The target is a GIN domain-containing protein from Vibrio.

Target sequence: NFHLAVNGAGKSSLLGQVEHLSVSLNGAAQVDASALESQTGKVKVNGSGLVRLNVSSELNAKVNGSGRIEYVGEPKSLEAKVNGVGSISLMQ

Starting minibinder sequence: SDFIIAIFKNPKYEDLRDKLIDLMEKELSKEEFVKYVNILTDGNFSKEEEVIKTFKENGVKKIETYYKLVEKFKEELEKQGIKPEDIKLN

The two are predicted to dock like this:
């Protein structure tokens, strides 16, 4: 399991494999976890930031504000909510 | 009230931040909600005056709405036995 909380600005990249990934991004940062293979992902973006992730089984994603969550994979279960003008979408 | 800044910047207050964002969603228009969340989370403030200045620069004209929301959230904190003065940036 891996839990990451990012508050502020900046860019981060994550690599590897985990069963359960949790990301909480508050601010305008960018977190690229598309090379971190995860079975389940729980991700929340508050503000204008960006999280990219790679999930195979479940994704629970929420955006508050103008941020974005982009994912790769075909999770069997997807729960997504956007409060505001952001987006939650599949990376091409 | 500087404690709002601490709620958005200090990771230990993630649960309070979630509750405050929920309150903002309930009390504000969609336009106001987006501005509040973006400004409070994206900004790097140390004093409430800086927050108010930034709100005005971004078209938030009814600052009374912000003050009313802060007071409502203070009431919620006190019901949970949480003193706003104990919420610190550091």

All structures and binding outcomes described here are computed predictions, not measurements.

## Variant 1: I21N

Ile21, in the binder's second helix, rests against target Asn46 and Asn64. Is I21N a help, a hindrance or neither for binding?

Result: A large hindrance, by prediction. The variant has no reliably modelled position on the target. Although both target partners are polar, this spot probably needs the nonpolar packing that isoleucine supplies. The starting design remains the baseline.

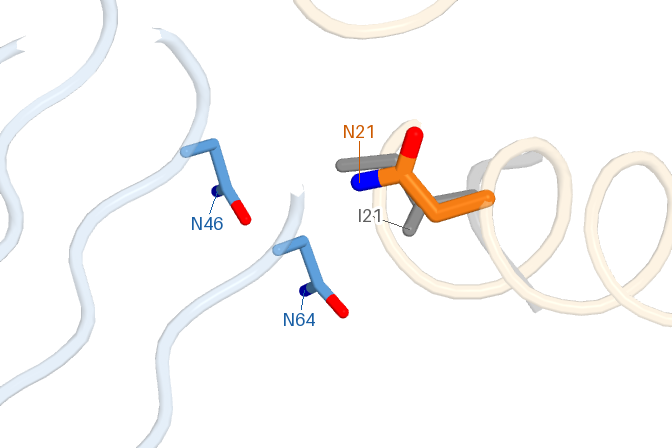
I21N beside target Asn46 and Asn64, with the old side chain gray, the new one orange and target residues blue. In every panel, a dashed line is a polar contact in that particular model; the text counts only contacts that most of the models share.

## Variant 2: R17Q/N38D

Binder Arg17, in the second helix, packs against and hydrogen-bonds to target Asn26. Binder Asn38, in the third, touches target Gly47 and bonds to the backbone and side chain of Ser66. How would you describe the impact of R17Q/N38D?

Result: Positive for predicted binding, and the pair enters the baseline. Gln17 keeps the hydrogen bond without the packing, while Asp38 keeps its predecessor's contacts. Binder Thr41 now touches target Asn26, and binder Glu14 loses its bond to target Ser24. Aspartate may accept hydrogen bonds more strongly than asparagine, but neither mutation can be credited alone.

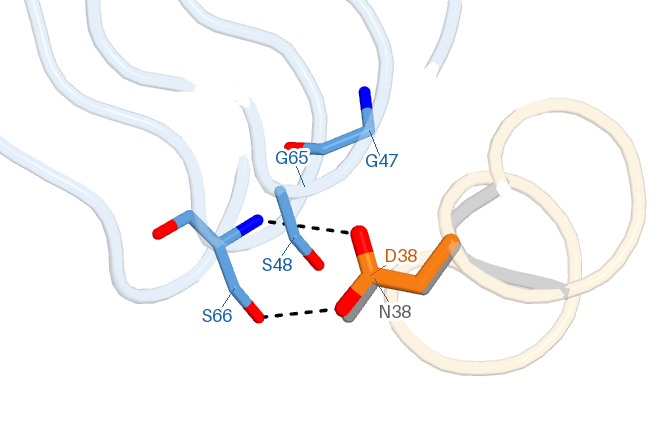
N38D with target Gly47, Ser48, Gly65 and Ser66.

## Variant 3: T41S

Thr41, in the binder's third helix, lies against target Asn26 and Asn46 and hydrogen-bonds to the latter's backbone. Does T41S hurt binding?

Result: No, it is predicted to help, and it is carried forward. Ser41 retains only the packing against Asn46, but hydrogen bonds appear from binder Glu14, Gln17 and Lys30 to target Ser24, Asn46 and the Gly84 backbone, respectively. Removing a methyl group may let the helices settle more comfortably.

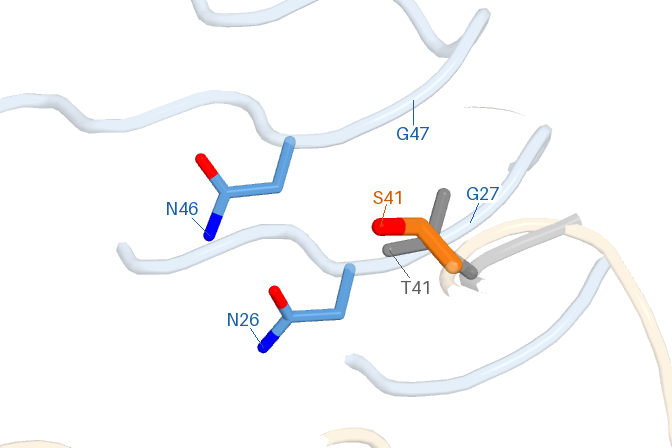
T41S with target Asn26, Gly27, Asn46 and Gly47.

## Variant 4: S41L

Binder Ser41 touches target Asn46. What is the verdict on S41L: help, hindrance or neither?

Result: A hindrance to modelled binding, so serine stays. Leucine reaches target Asn26 as well as Asn46, and binder Glu14 gains a bond to target His3. However, binder Gln17 loses its bond to Asn46, and binder Lys30 lets go of target Gly84. Extra bulk here seems to disturb the fit elsewhere.

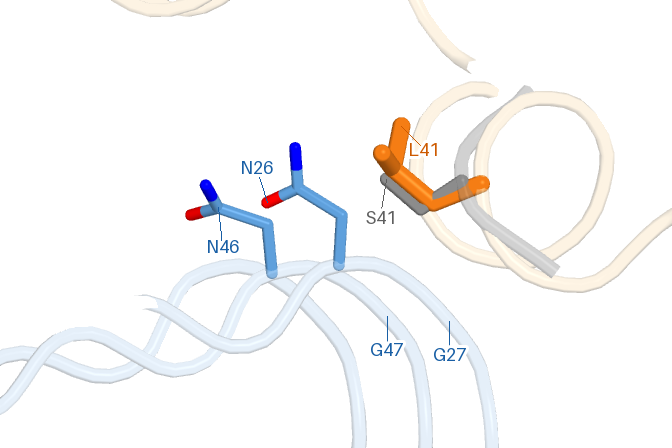
S41L with target Asn26, Gly27, Asn46 and Gly47.

## Variant 5: E25K

Glu25, in the binder's second helix, hydrogen-bonds to target Asn83. What impact does the charge reversal E25K have?

Result: Negligible, the prediction suggests, and the baseline stands. Lysine keeps the bond and adds packing against Asn83, but brings its positive charge near target Lys81. Packing elsewhere shows both gains and losses, and these effects may roughly cancel.

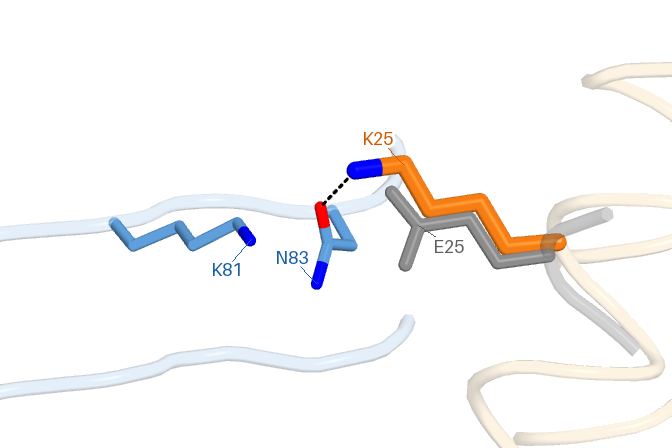
E25K with target Lys81 and Asn83.

## Variant 6: S41H

The binder's small Ser41 sits against target Asn46. Does introducing a ring with S41H hurt binding?

Result: Yes, predicted binding suffers greatly, and serine is retained. Histidine contacts target Asn26 and Asn46, and binder Val37 reaches target Gly65, while binder Lys30 loses its bond to the target's Gly84 backbone. Threonine, leucine and histidine all reach Asn26 yet trail serine, which suggests limited room.

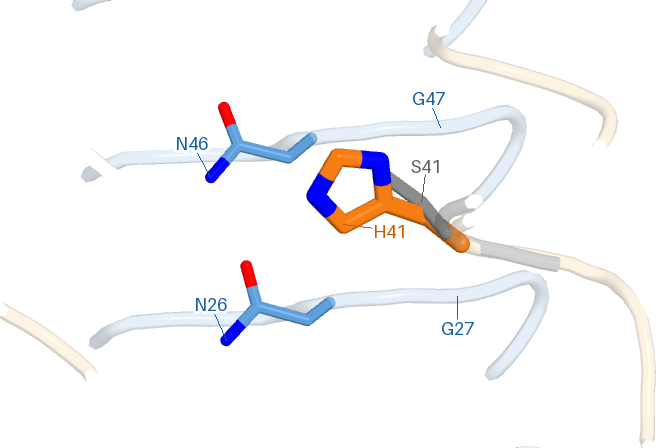
S41H with target Asn26, Gly27, Asn46 and Gly47.

## Variant 7: D38S

Binder Asp38 lies against target Gly47 and Gly65 and hydrogen-bonds to the backbone and side chain of Ser66. Does D38S help, hinder or do neither?

Result: It hinders computed binding severely and is dropped. Serine only grazes the glycines and loses the Ser66 bonds. Other contacts rearrange, with new ones to target His3 and Asn7, while the losses include binder Glu14's salt bridge to target Lys44. Serine is probably too short to anchor this target loop.

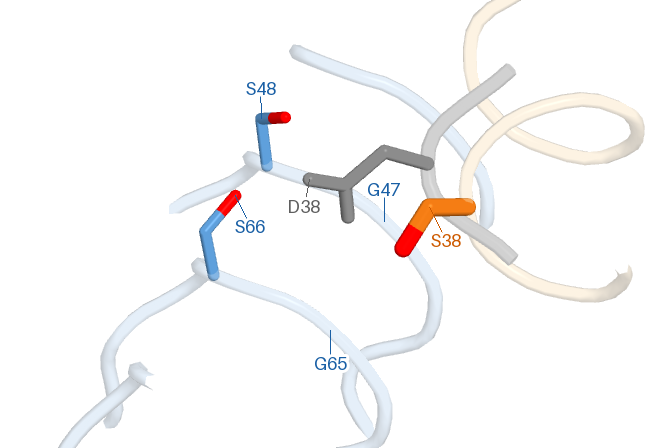
D38S with target Gly47, Ser48, Gly65 and Ser66.

## Variant 8: P11F

Pro11, in the loop between the binder's first two helices, makes only faint contact with target Asn7. How would you describe the effect of P11F?

Result: Positive, according to the prediction, and Phe11 joins the baseline. It spreads across target Ala5, Val6, Asn7, Ser24 and Asn26. Covering these strands with a broad aromatic ring probably outweighs the lost bond between binder Gln17 and target Asn46.

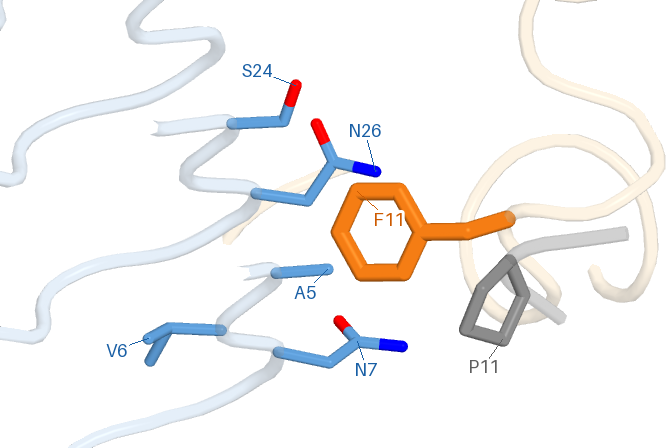
P11F with target Ala5, Val6, Asn7, Ser24 and Asn26.

## Variant 9: I21Q

Binder Ile21 still nestles against target Asn46 and Asn64. Is I21Q harmful to binding?

Result: Yes, the expected harm is large, and Ile21 stays. The binder cannot be placed with any certainty, so there are no new contacts to interpret. Glutamine is longer than asparagine but fares similarly, pointing to polarity more than reach as the problem.

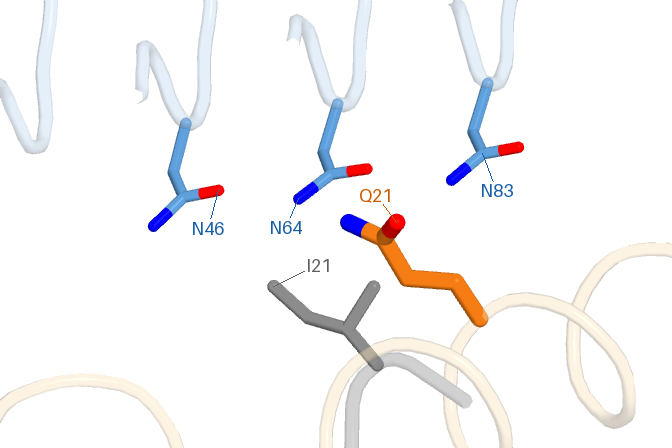
I21Q with target Asn46, Asn64 and Asn83.

## Variant 10: K9D

Lys9, in the binder's first helix, hydrogen-bonds through its backbone to target Asn7. Would you call K9D a help, a hindrance or neither?

Result: A predicted hindrance, leaving the baseline as it is. The backbone bond survives, and binder Gln17 regains its bond to target Asn46. The contacts do not explain the decline.

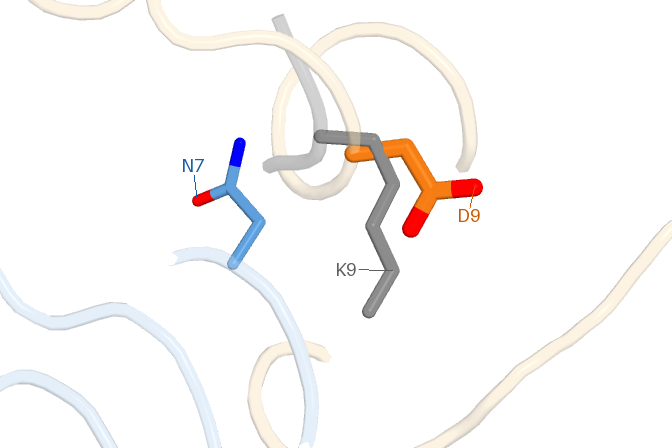
K9D with target Asn7.

## Variant 11: K9Q/E25K

The binder's Lys9 backbone bonds to target Asn7, and its Glu25 to target Asn83. What is the combined impact of K9Q/E25K?

Result: Most likely negligible, as modelled, and neither mutation is kept. Both bonds persist, and Lys25 again leans on Asn83 near the like-charged target Lys81. Since E25K alone changes little on an earlier baseline, glutamine appears tolerable at binder position 9.

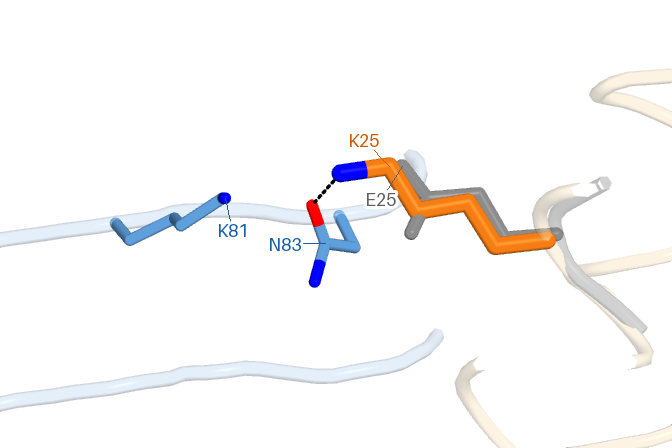
E25K, from K9Q/E25K, with target Lys81 and Asn83.

## Variant 12: D38I

Binder Asp38 bonds to target Ser66 while touching Gly47 and Gly65. Does D38I weaken binding?

Result: Yes, sharply in the prediction, so aspartate remains. Isoleucine finds no stable contact and the binder shifts. Its Phe11 slips off target Ser24 and Asn26, and its Gln17 loses the bond to Asn26. Like serine, isoleucine fails to reproduce the Ser66 bonds, which probably help hold the binder in place.

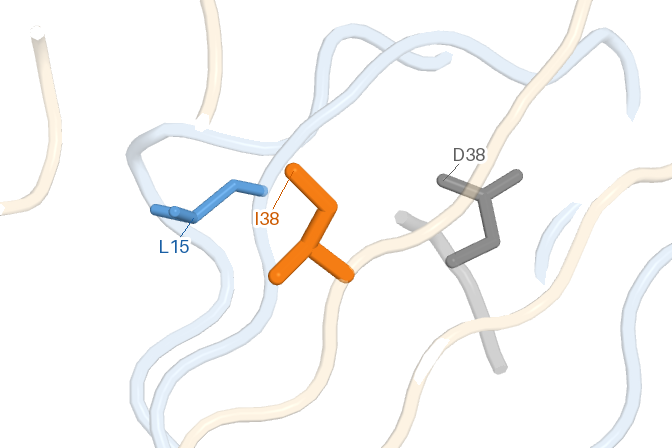
D38I with target Leu15, the old binder laid onto the new pose.

## Variant 13: D18W

Asp18, in the binder's second helix, forms a salt bridge with target Lys44. What is the verdict on D18W?

Result: A major hindrance to predicted binding, and it is set aside. Tryptophan lies against target Lys44 and Lys62, but the salt bridge is gone and binder Phe11 loses touch with target Ser24. Packing against lysines apparently cannot replace the charge pairing.

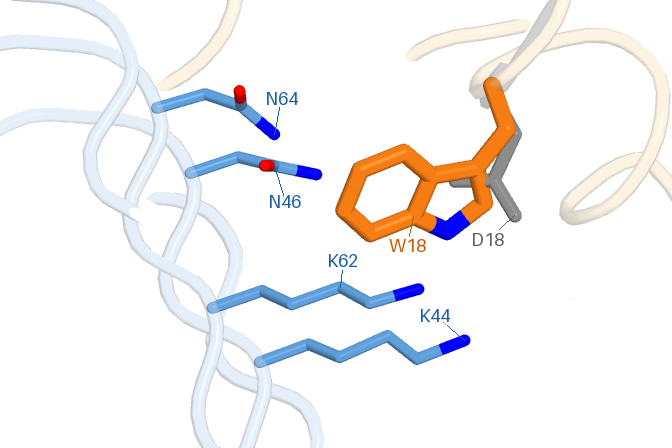
D18W with target Lys44, Asn46, Lys62 and Asn64.

## Variant 14: E25D

Binder Glu25 makes a hydrogen bond with target Asn83. How does shortening it through E25D affect binding?

Result: Negligibly, by computation, and the baseline keeps Glu25. Aspartate still bonds to Asn83, although binder Lys30 loses its bond to the target's Gly84 backbone. Glutamate, lysine and aspartate all reach Asn83, which may explain this position's tolerance.

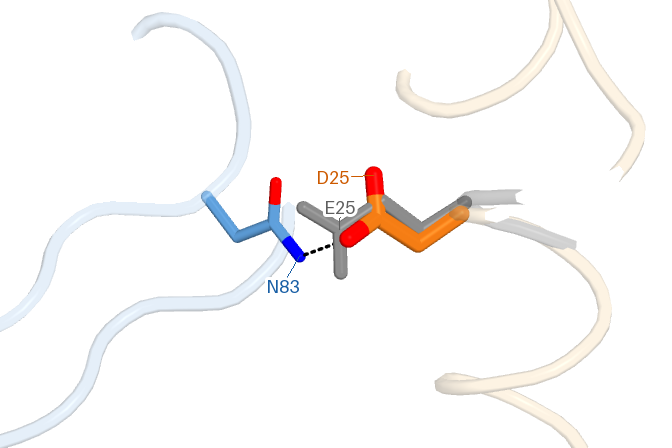
E25D with target Asn83.

## Variant 15: D18S

Binder Asp18 pairs its negative charge with target Lys44. Does D18S hurt binding?

Result: Yes, modelled binding is far poorer, and Asp18 is retained. Serine scarcely reaches Lys44. The binder gains hydrogen bonds to target Asn46 and Gly27 but loses those to Ser24 and Gly84. With small and large replacements both faring badly, the missing salt bridge is the likely common cause.

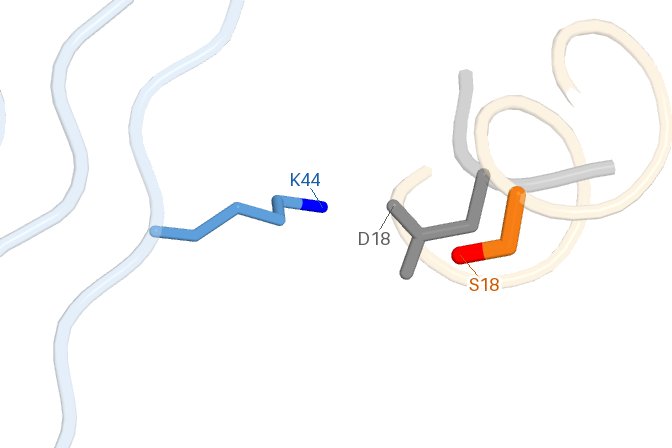
D18S with target Lys44.

## Variant 16: K30Y

Lys30, in the binder's third helix, touches target Gly84 and bonds to its backbone. Is K30Y a help, a hindrance or neither?

Result: A large hindrance is predicted, so lysine stays. Tyrosine preserves those contacts and adds target Val85, while binder Asp42 gains packing against target Ser48. Binder Glu25 loses its bond to target Asn83, which may contribute, but the contacts do not clearly account for so large a drop.

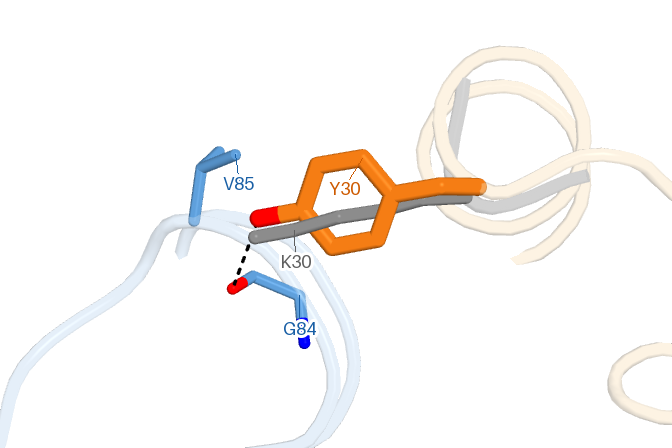
K30Y with target Gly84 and Val85.

## Variant 17: F8H/S41D

Phe8, in the binder's first helix, bonds through its backbone to target Asn26, and binder Ser41 rests on target Asn46. How would you describe the impact of F8H/S41D?

Result: Strongly negative for predicted binding, and the pair is discarded. No dependable bound arrangement emerges. Aspartate may bury a charge in a tight space, or histidine may unsettle the first helix, but their effects cannot be separated.

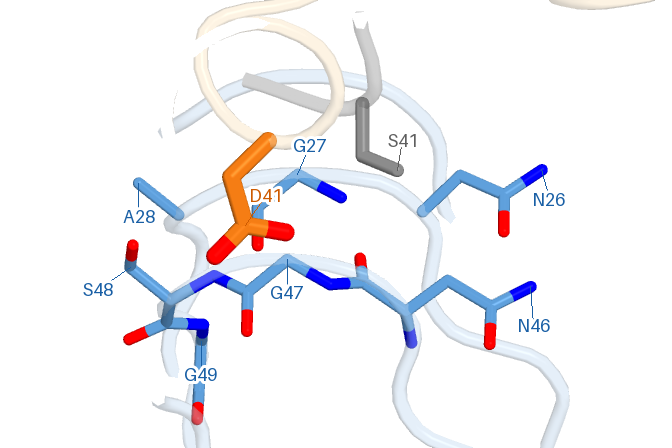
S41D with target Asn26, Gly27, Asn46, Gly47 and their neighbours, the variant laid onto the earlier design's pose.

## Which design comes out best?

The best design is variant 8, which carries P11F/R17Q/N38D/T41S and is predicted to bind far better than the starting design.

Final sequence: SDFIIAIFKNFKYEDLQDKLIDLMEKELSKEEFVKYVDILSDGNFSKEEEVIKTFKENGVKKIETYYKLVEKFKEELEKQGIKPEDIKLN

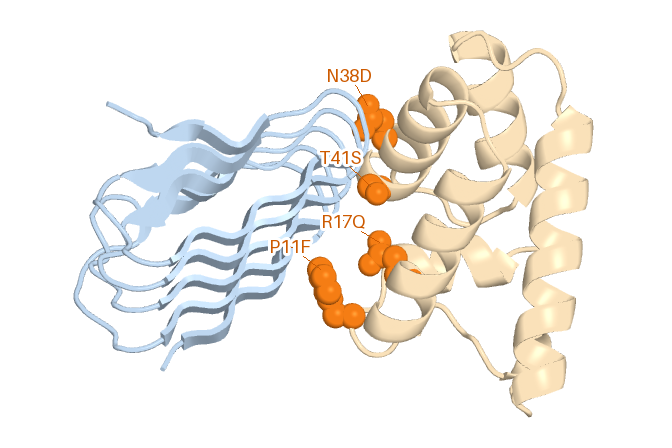
The final complex, with the target pale blue, the binder pale orange and side chains that differ from the start as orange spheres.

## What does this target want from a binder?

The predictions favor hydrophobic packing on the target's asparagine-rich strands, combined with specific polar anchors. Binder position 21 suits a nonpolar side chain such as isoleucine against target Asn46 and Asn64, and position 11 benefits from an aromatic ring over the patch around target Asn7 and Ser24. Binder position 18 favors an acid paired with target Lys44. Position 38 favors a hydrogen-bond acceptor that reaches target Ser66, as aspartate and asparagine do, and position 41 does best with a small, neutral serine.

Binder position 25 accepts either charge while bonding to target Asn83, and position 9 appears to accept lysine or glutamine. The predictions disfavor polar amides at 21, loss of the acid at 18, serine or isoleucine at 38, bulk at 41, tyrosine at 30 and aspartate at 9. Added packing alone is a poor guide, since a larger side chain can touch more of the target while costing interactions elsewhere.